# Nanobody variants against Rothia RNA polymerase subunit beta

The target was DNA-directed RNA polymerase subunit beta from Rothia, possibly a single domain of it.

Target sequence: MSERERAETAQTQPEQQTQPEAQNQPEVGSQPGGLTPVERRILEVERRRFKHQGSKEKAIIAAGFTPIAYYQRLNVMLDDERVRAAAPQIIDVLRARRDTD

Starting nanobody, numbered sequentially rather than by an antibody scheme: QVQLVESGGGLVQAGGSLRLSCGASGTSISIARLGWYRQASGKQRELVASISSRGRTNYADSVKGRFTISRDNAKNTVYLQMNSLKPEDTAVYYCKAIELLGGEFSRYWGQGTQVTVSS

Every structure and binding outcome described here was predicted by computation, not measured.

## CDR3 and CDR2 contacts

Mutant 1 changed binder Glu99 to Phe and Leu101 to Phe. Glu99 had grazed target Asn75, and Leu101 had lacked a steady contact. Predicted affinity increased greatly, making this mutant the incumbent. Phe99 still only brushed Asn75, but Phe101 packed against target Ile68 and Tyr71. That added hydrophobic contact probably helped, although neither swap was tested alone.

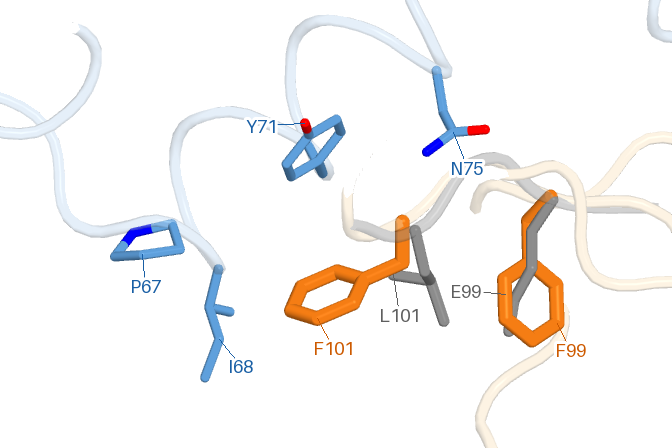
Leu101 to Phe and Glu99 to Phe near target Ile68, Tyr71 and Asn75, with old side chains gray, new ones orange and target residues blue. In every panel, a dashed line is a polar contact in that particular model; the text follows the consensus of the predictions, so the two can differ.

Mutant 2 swapped Ser52 to Asn, Ser53 to Lys and Arg56 to Ile in CDR2. Ser52 had rested against target Asp79, Ser53 had hydrogen-bonded to it, and Arg56 had formed a salt bridge with target Glu81. The predicted effect was strongly negative. No reliable pose emerged, perhaps because larger side chains fit poorly around Asp79.

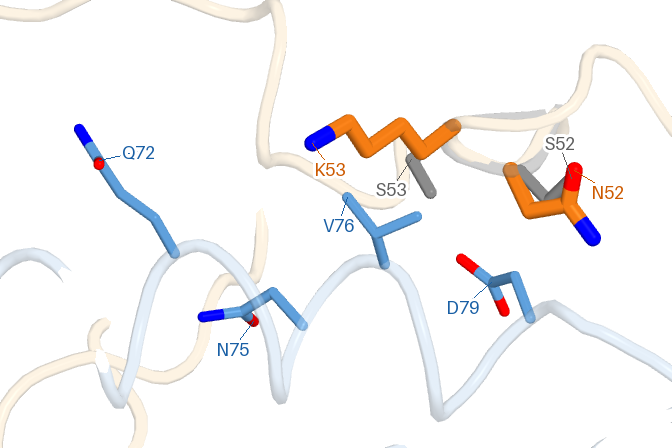
Ser53 to Lys and Ser52 to Asn, overlaid on the incumbent's pose near target Val76 and Asp79.

Mutant 3 combined Ser52 to Arg, Arg54 to Val and Ile98 to Trp. The old residues had contacted target Asp79, Asp79 and Asp80, and Arg98, respectively. The modelled interaction became much weaker. Arg52 formed a salt bridge with Asp79, Val54 met target Val76, and Trp98 lay against Arg98. However, the pose shifted and Ser53 lost its hydrogen bonds, possibly outweighing the new charge pair.

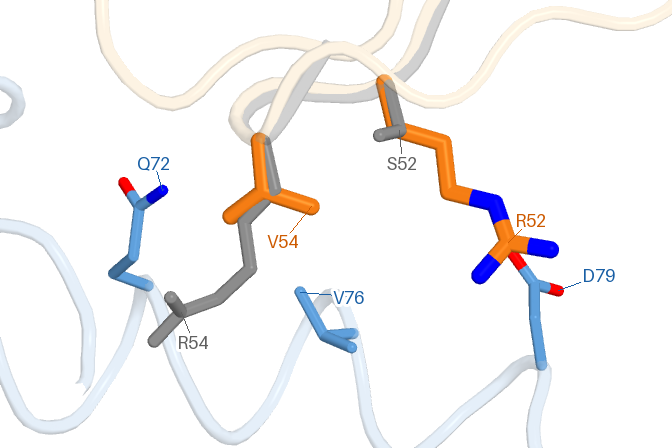
Arg54 to Val and Ser52 to Arg near target Val76 and Asp79, with the incumbent overlaid on the new pose.

## CDR3 against the target helices

In mutant 4, the swaps were Gly102 to Asp and Phe105 to Tyr. Gly102 had skimmed target Tyr71, while Phe105 had nestled among target Leu78, Leu94, Arg97 and Arg98. It scored far below the incumbent, with no dependable pose. A hydroxyl may be costly to bury beside those leucines, though Asp102 could also have been responsible.

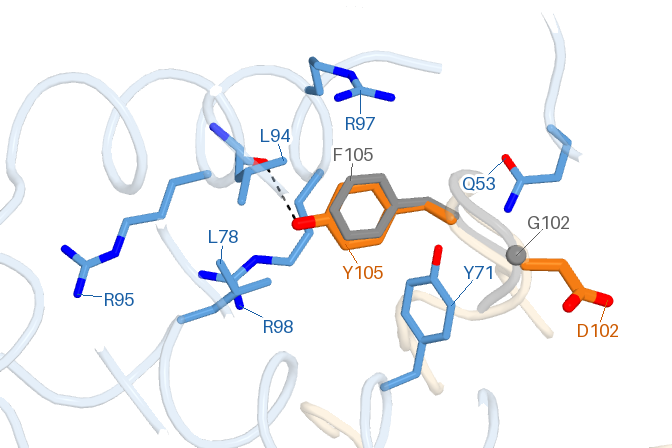
Phe105 to Tyr and Gly102 to Asp near target Tyr71, Leu78, Leu94 and Arg98.

Mutant 5 carried Ser52 to Pro, Leu100 to Gly and Phe101 to Tyr. Ser52 had touched target Asp79, and Phe101 target Ile68 and Tyr71. Leu100 had packed against target Tyr71 and Leu74, with a backbone hydrogen bond to Asn75. Predicted affinity fell sharply. The complex could not be placed reliably, and removing the hydrophobic leucine side chain is one plausible cause.

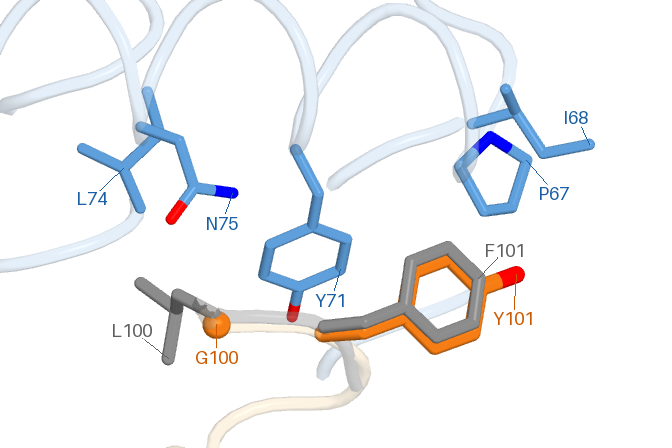
Phe101 to Tyr and Leu100 to Gly near target Ile68, Tyr71 and Leu74.

Mutant 6 paired Gly102 to His, at the edge of target Tyr71, with Phe105 to Asp, in the pocket by target Leu78 and Leu94. The pair was predicted to be highly deleterious. No convincing pose resulted; a short, charged side chain would be a poor filling for that pocket.

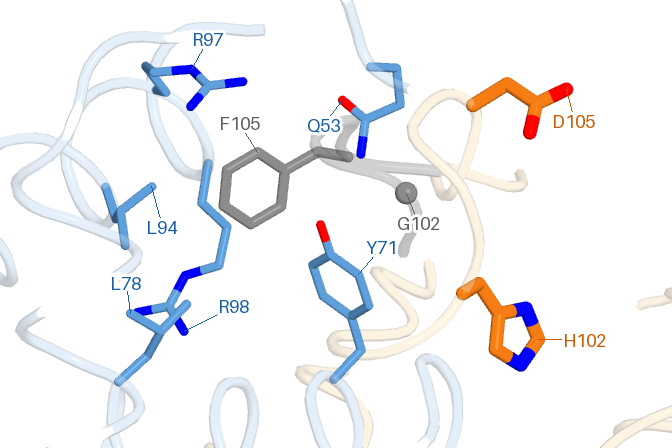
Phe105 to Asp and Gly102 to His, overlaid on the incumbent's pose near target Tyr71, Leu78 and Leu94.

Mutant 7 introduced Phe101 to Pro, Gly102 to Asn and Phe105 to Trp, altering the residues beside target Ile68 and Tyr71 and in the leucine-lined pocket. The modelled interaction weakened greatly. In a shifted pose, Pro101 and Asn102 only grazed Tyr71, Trp105 missed target Leu94, and Leu100 lost target Leu74. The pocket may need a particular shape as well as an aromatic ring.

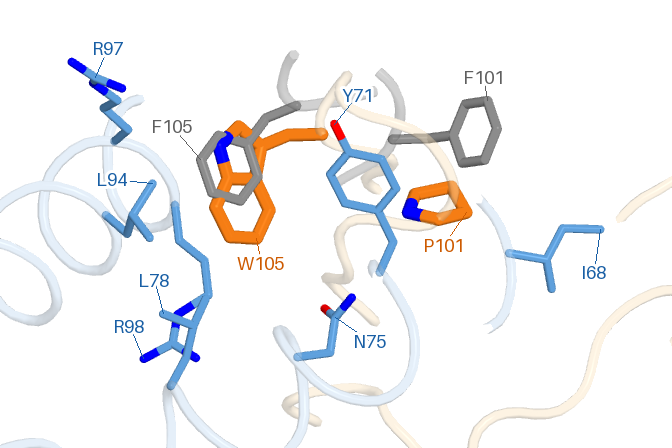
Phe105 to Trp and Phe101 to Pro near target Ile68, Tyr71, Leu78 and Leu94.

Mutant 8 made the conservative swaps Leu100 to Val and Arg107 to Lys. Leu100 had lain against target Tyr71 and Leu74, and Arg107 had hydrogen-bonded to the backbone of target Arg97 and Arg98. It scored far below the incumbent. Val100 kept the leucine's partners, while Lys107 bonded to the backbone of target Arg97 and Thr100. The pose moved and Ser53 released target Asp79, suggesting that modest CDR3 changes can unsettle CDR2.

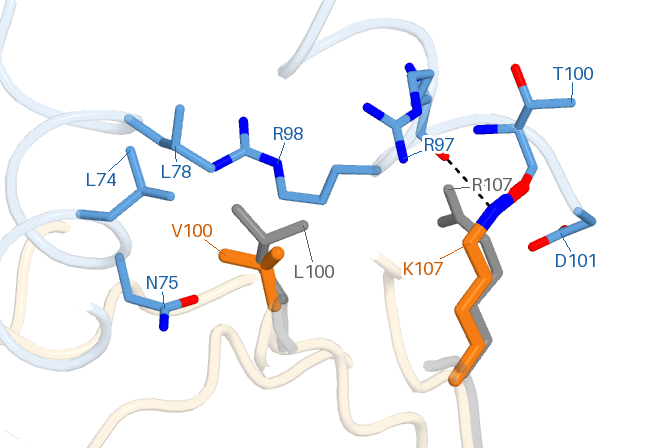
Arg107 to Lys and Leu100 to Val near target Leu74, Arg97 and Thr100, with the incumbent overlaid on the new pose.

Mutant 9 combined Phe101 to Pro, Gly102 to Asn and Phe105 to Asn, again at the contacts with target Ile68, Tyr71 and the pocket. The predicted effect was strongly negative. Its pose was uncertain, plausibly because both aromatic anchors were gone.

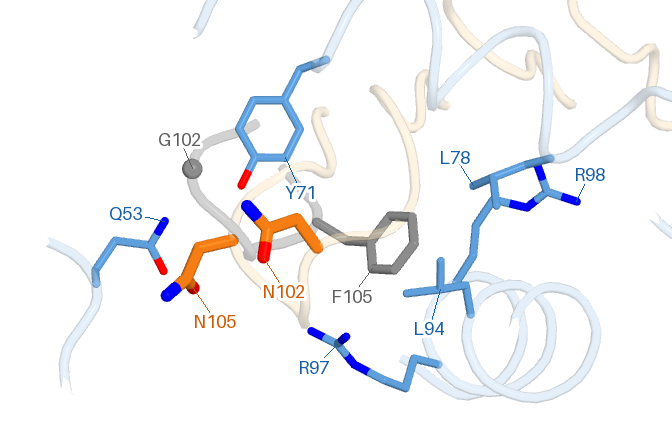
Phe105 to Asn and Gly102 to Asn, overlaid on the incumbent's pose near target Tyr71, Leu78 and Leu94.

Mutant 10 swapped Ser53 to Gly, Leu100 to Pro and Gly103 to Arg. All had made backbone hydrogen bonds: Ser53 to target Asp79, Leu100 to target Asn75, and Gly103 to target Tyr71 and Arg97. Predicted affinity dropped steeply, and no credible pose was found. Proline cannot donate a backbone hydrogen bond, and position 103 may lack room for a side chain.

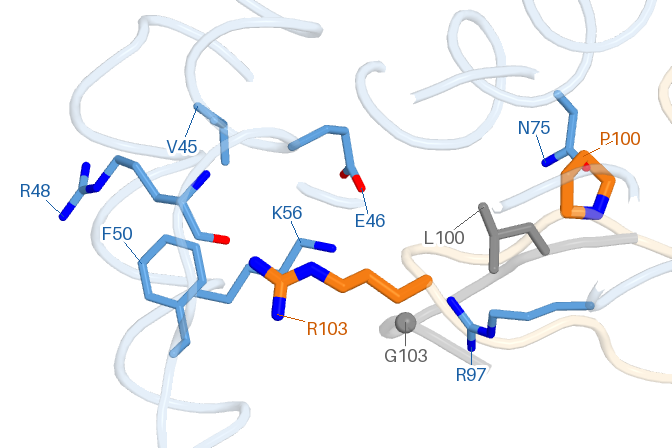
Gly103 to Arg and Leu100 to Pro, overlaid on the incumbent's pose near target Asn75 and Arg97.

Mutant 11 brought in Leu100 to Phe, Gly102 to Tyr and Phe105 to Tyr, at the residues facing target Tyr71, Leu74 and the pocket. The set was predicted to be severely deleterious. No pose could be trusted, and the extra bulk may have crowded the loop.

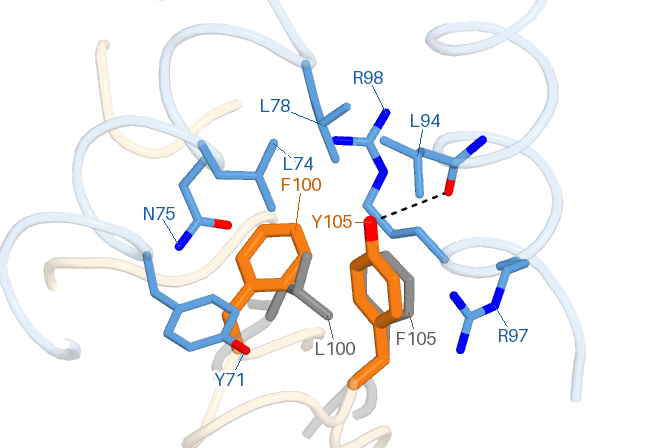
Leu100 to Phe and Phe105 to Tyr near target Tyr71, Leu74, Leu78 and Leu94.

## Around target Asp80, Glu81 and Arg98

Mutant 12 changed Arg33 to Leu and Leu34 to Met in CDR1, along with Arg54 to Leu. Arg33 had paired with target Asp99 but lay against the like-charged target Arg98. Leu34 had made no steady contact, and Arg54 had formed a salt bridge with target Asp80. The modelled interaction became stronger, and this mutant took over as incumbent. Leu33 packed against Arg98, and Leu54 against target Val76, Asp79 and Asp80. Relief of repulsion and added nonpolar contact may have outweighed the lost salt bridges.

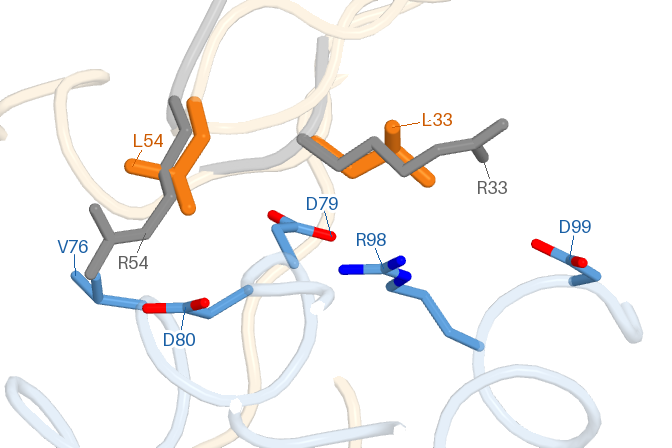
Arg54 to Leu and Arg33 to Leu near target Val76, Asp80, Arg98 and Asp99.

Mutant 13 joined Arg56 to Met with Phe105 to Asn. Arg56 had paired with target Glu81 while lying near target Arg95, and Phe105 had filled the pocket. Predicted affinity decreased greatly. No reliable pose remained, consistent with the earlier replacements of Phe105.

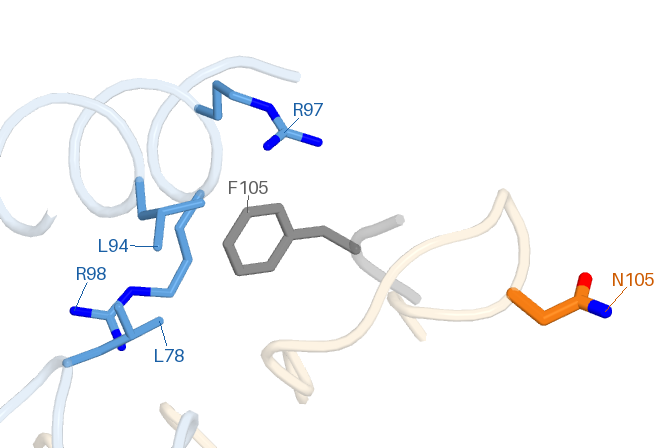
Phe105 to Asn, overlaid on the incumbent's pose near target Leu78, Leu94, Arg97 and Arg98.

Mutant 14 carried Ala32 to Ser, Arg56 to Ser and Ile98 to Thr. Ala32 had lacked a steady partner, Arg56 had bridged to target Glu81, and Ile98 had touched target Arg98. The predicted effect was positive, so these swaps joined the incumbent. Thr98 kept the Arg98 contact, and neither serine engaged the target steadily. The contacts do not clearly explain the gain, although removing a positive charge near target Arg95 may have helped. The Glu81 salt bridge appeared dispensable, pointing to Asn105 as the likelier problem in mutant 13.

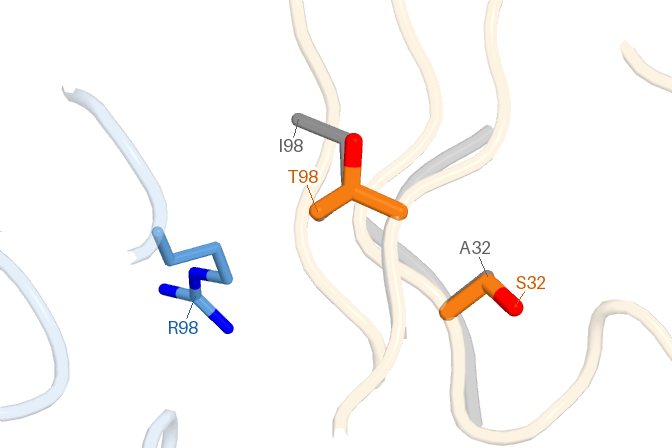
Ile98 to Thr and Ala32 to Ser near target Arg98.

## CDR3 and its neighbouring loops

Mutant 15 swapped Leu33 to Gly, Gly103 to Pro and Phe105 to Gln. These residues had supplied packing against target Arg98, backbone bonds to target Tyr71 and Arg97, and the pocket's ring, respectively. It scored far below the incumbent. The pose was unresolved, probably reflecting lost packing and a constrained loop backbone.

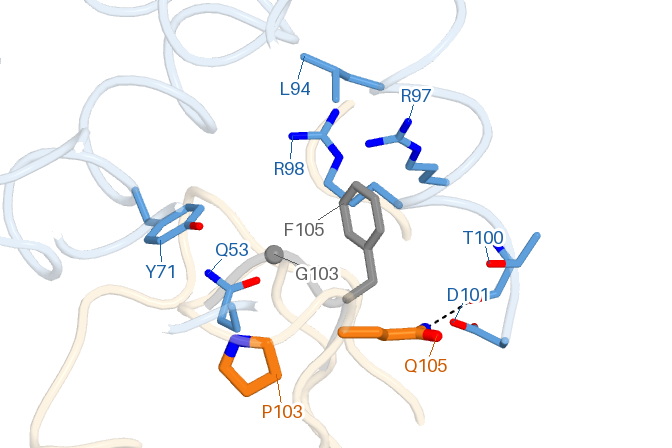
Phe105 to Gln and Gly103 to Pro near target Tyr71, Leu94, Arg97 and Arg98.

Mutant 16 combined Ser53 to Arg, Leu100 to Thr and Gly103 to Asn, whose original residues had hydrogen-bonded to target Asp79, Asn75, and Tyr71 and Arg97, respectively. The modelled interaction was much weaker, with no dependable pose. As with Lys53, a positive charge facing Asp79 did not rescue the mutant, perhaps because that site suits a small hydroxyl.

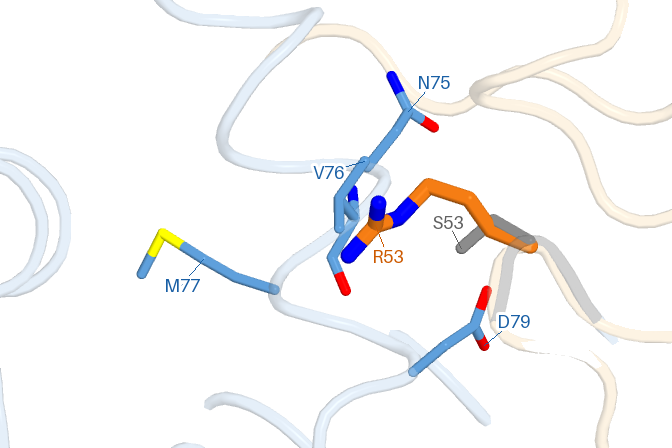
Ser53 to Arg, overlaid on the incumbent's pose near target Asn75, Val76 and Asp79.

Mutant 17 made the hydrophobic swaps Leu33 to Ile, Leu100 to Phe and Phe101 to Val. Leu33 had touched target Arg98, Leu100 target Tyr71 and Leu74, and Phe101 target Pro67, Ile68 and Tyr71. The predicted effect was strongly negative. Ile33 and Phe100 kept the old contacts, and Phe100 also reached target Leu94, but Val101 only grazed Tyr71. This supported a role for the ring at position 101.

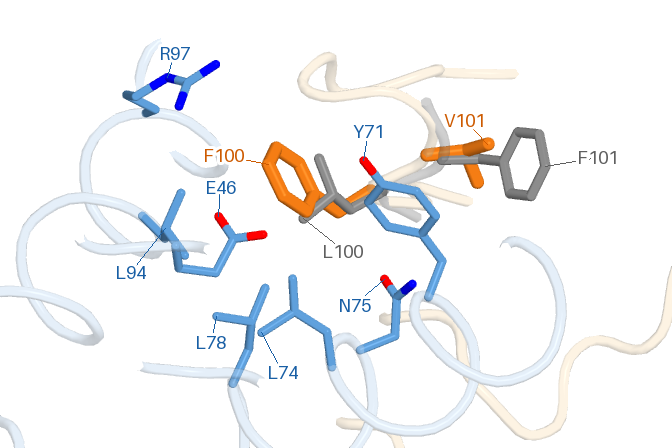
Leu100 to Phe and Phe101 to Val near target Tyr71, Leu74 and Leu94.

Mutant 18 paired Gly102 to Asn with Phe105 to Glu. Gly102 had by then gained a backbone bond to target Gln53, and Phe105 still occupied the pocket. Predicted affinity fell markedly. Asn102 touched Gln53 and bonded to target Tyr71, but Glu105 merely brushed target Arg97 and Arg98. In the shifted pose, Leu100 left target Tyr71 and Leu74 for Leu78 and Leu94, suggesting that the pocket favored nonpolar filling over charge pairing.

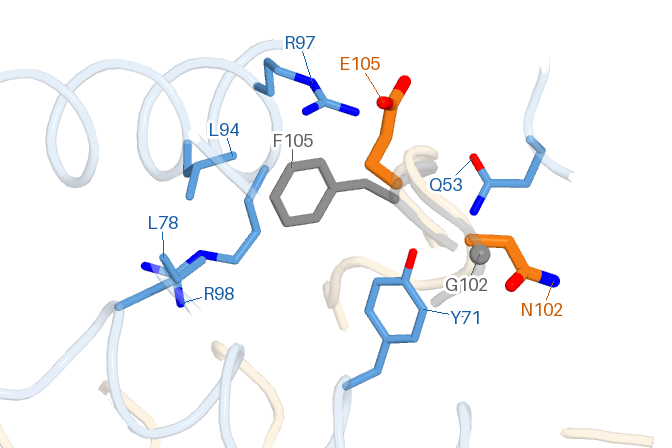
Phe105 to Glu and Gly102 to Asn near target Gln53, Leu78, Leu94 and Arg98.

Mutant 19 changed Leu100 to Gln, Gly102 to Gln and Arg107 to Glu. Leu100 had packed against target Tyr71 and Leu74, Gly102 had bonded to target Gln53, and Arg107 to the backbone of target Arg97, Arg98 and Thr100. The combination was predicted to be highly deleterious. No credible pose emerged; glutamate cannot donate hydrogen bonds to backbone carbonyls, and glutamine is a polar substitute for leucine.

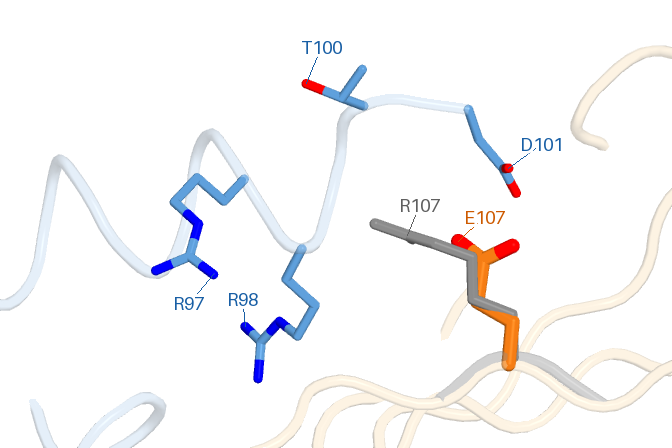
Arg107 to Glu, overlaid on the incumbent's pose near target Arg97, Arg98 and Thr100.

## The resulting interface

Mutant 14 was the best design overall, scoring far above the start with a confidently modelled interface. It retained the swaps from mutants 1, 12 and 14.

Final sequence: QVQLVESGGGLVQAGGSLRLSCGASGTSISISLMGWYRQASGKQRELVASISSLGSTNYADSVKGRFTISRDNAKNTVYLQMNSLKPEDTAVYYCKATFLFGGEFSRYWGQGTQVTVSS

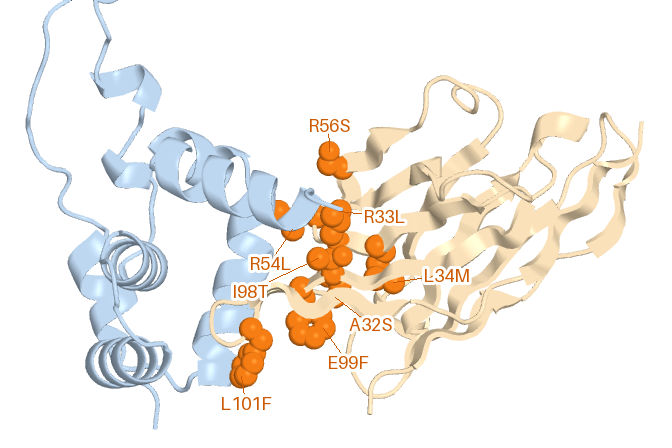
The final complex, with the target pale blue, the binder pale orange and side chains that differ from the start as orange spheres.

Because swaps came in groups, preferences at single positions remain inferences. The predictions favor a hydrophobic CDR3 core: Phe105 among target Leu78, Leu94, Arg97 and Arg98, Leu100 against target Tyr71 and Leu74, and Phe101 against target Pro67, Ile68 and Tyr71. They favor glycines at binder positions 102 and 103 for close backbone hydrogen bonds, Arg107 against the target backbone, and the small Ser52 and Ser53 at target Asp79. Binder Ile31 against target Gln72 and Asn75, and a salt bridge from binder Lys96 to target Asp101, completed the modelled interface but were never varied.

At the margins, the predictions favor uncharged residues over arginines: Leu33 and Thr98 beside target Arg98, Leu54 beside target Val76, and Ser56. They argue against polar, charged or larger replacements for Phe105, resizing Leu100, shrinking Phe101, adding side chains at the glycines, and crowding target Asp79 for the sake of a salt bridge.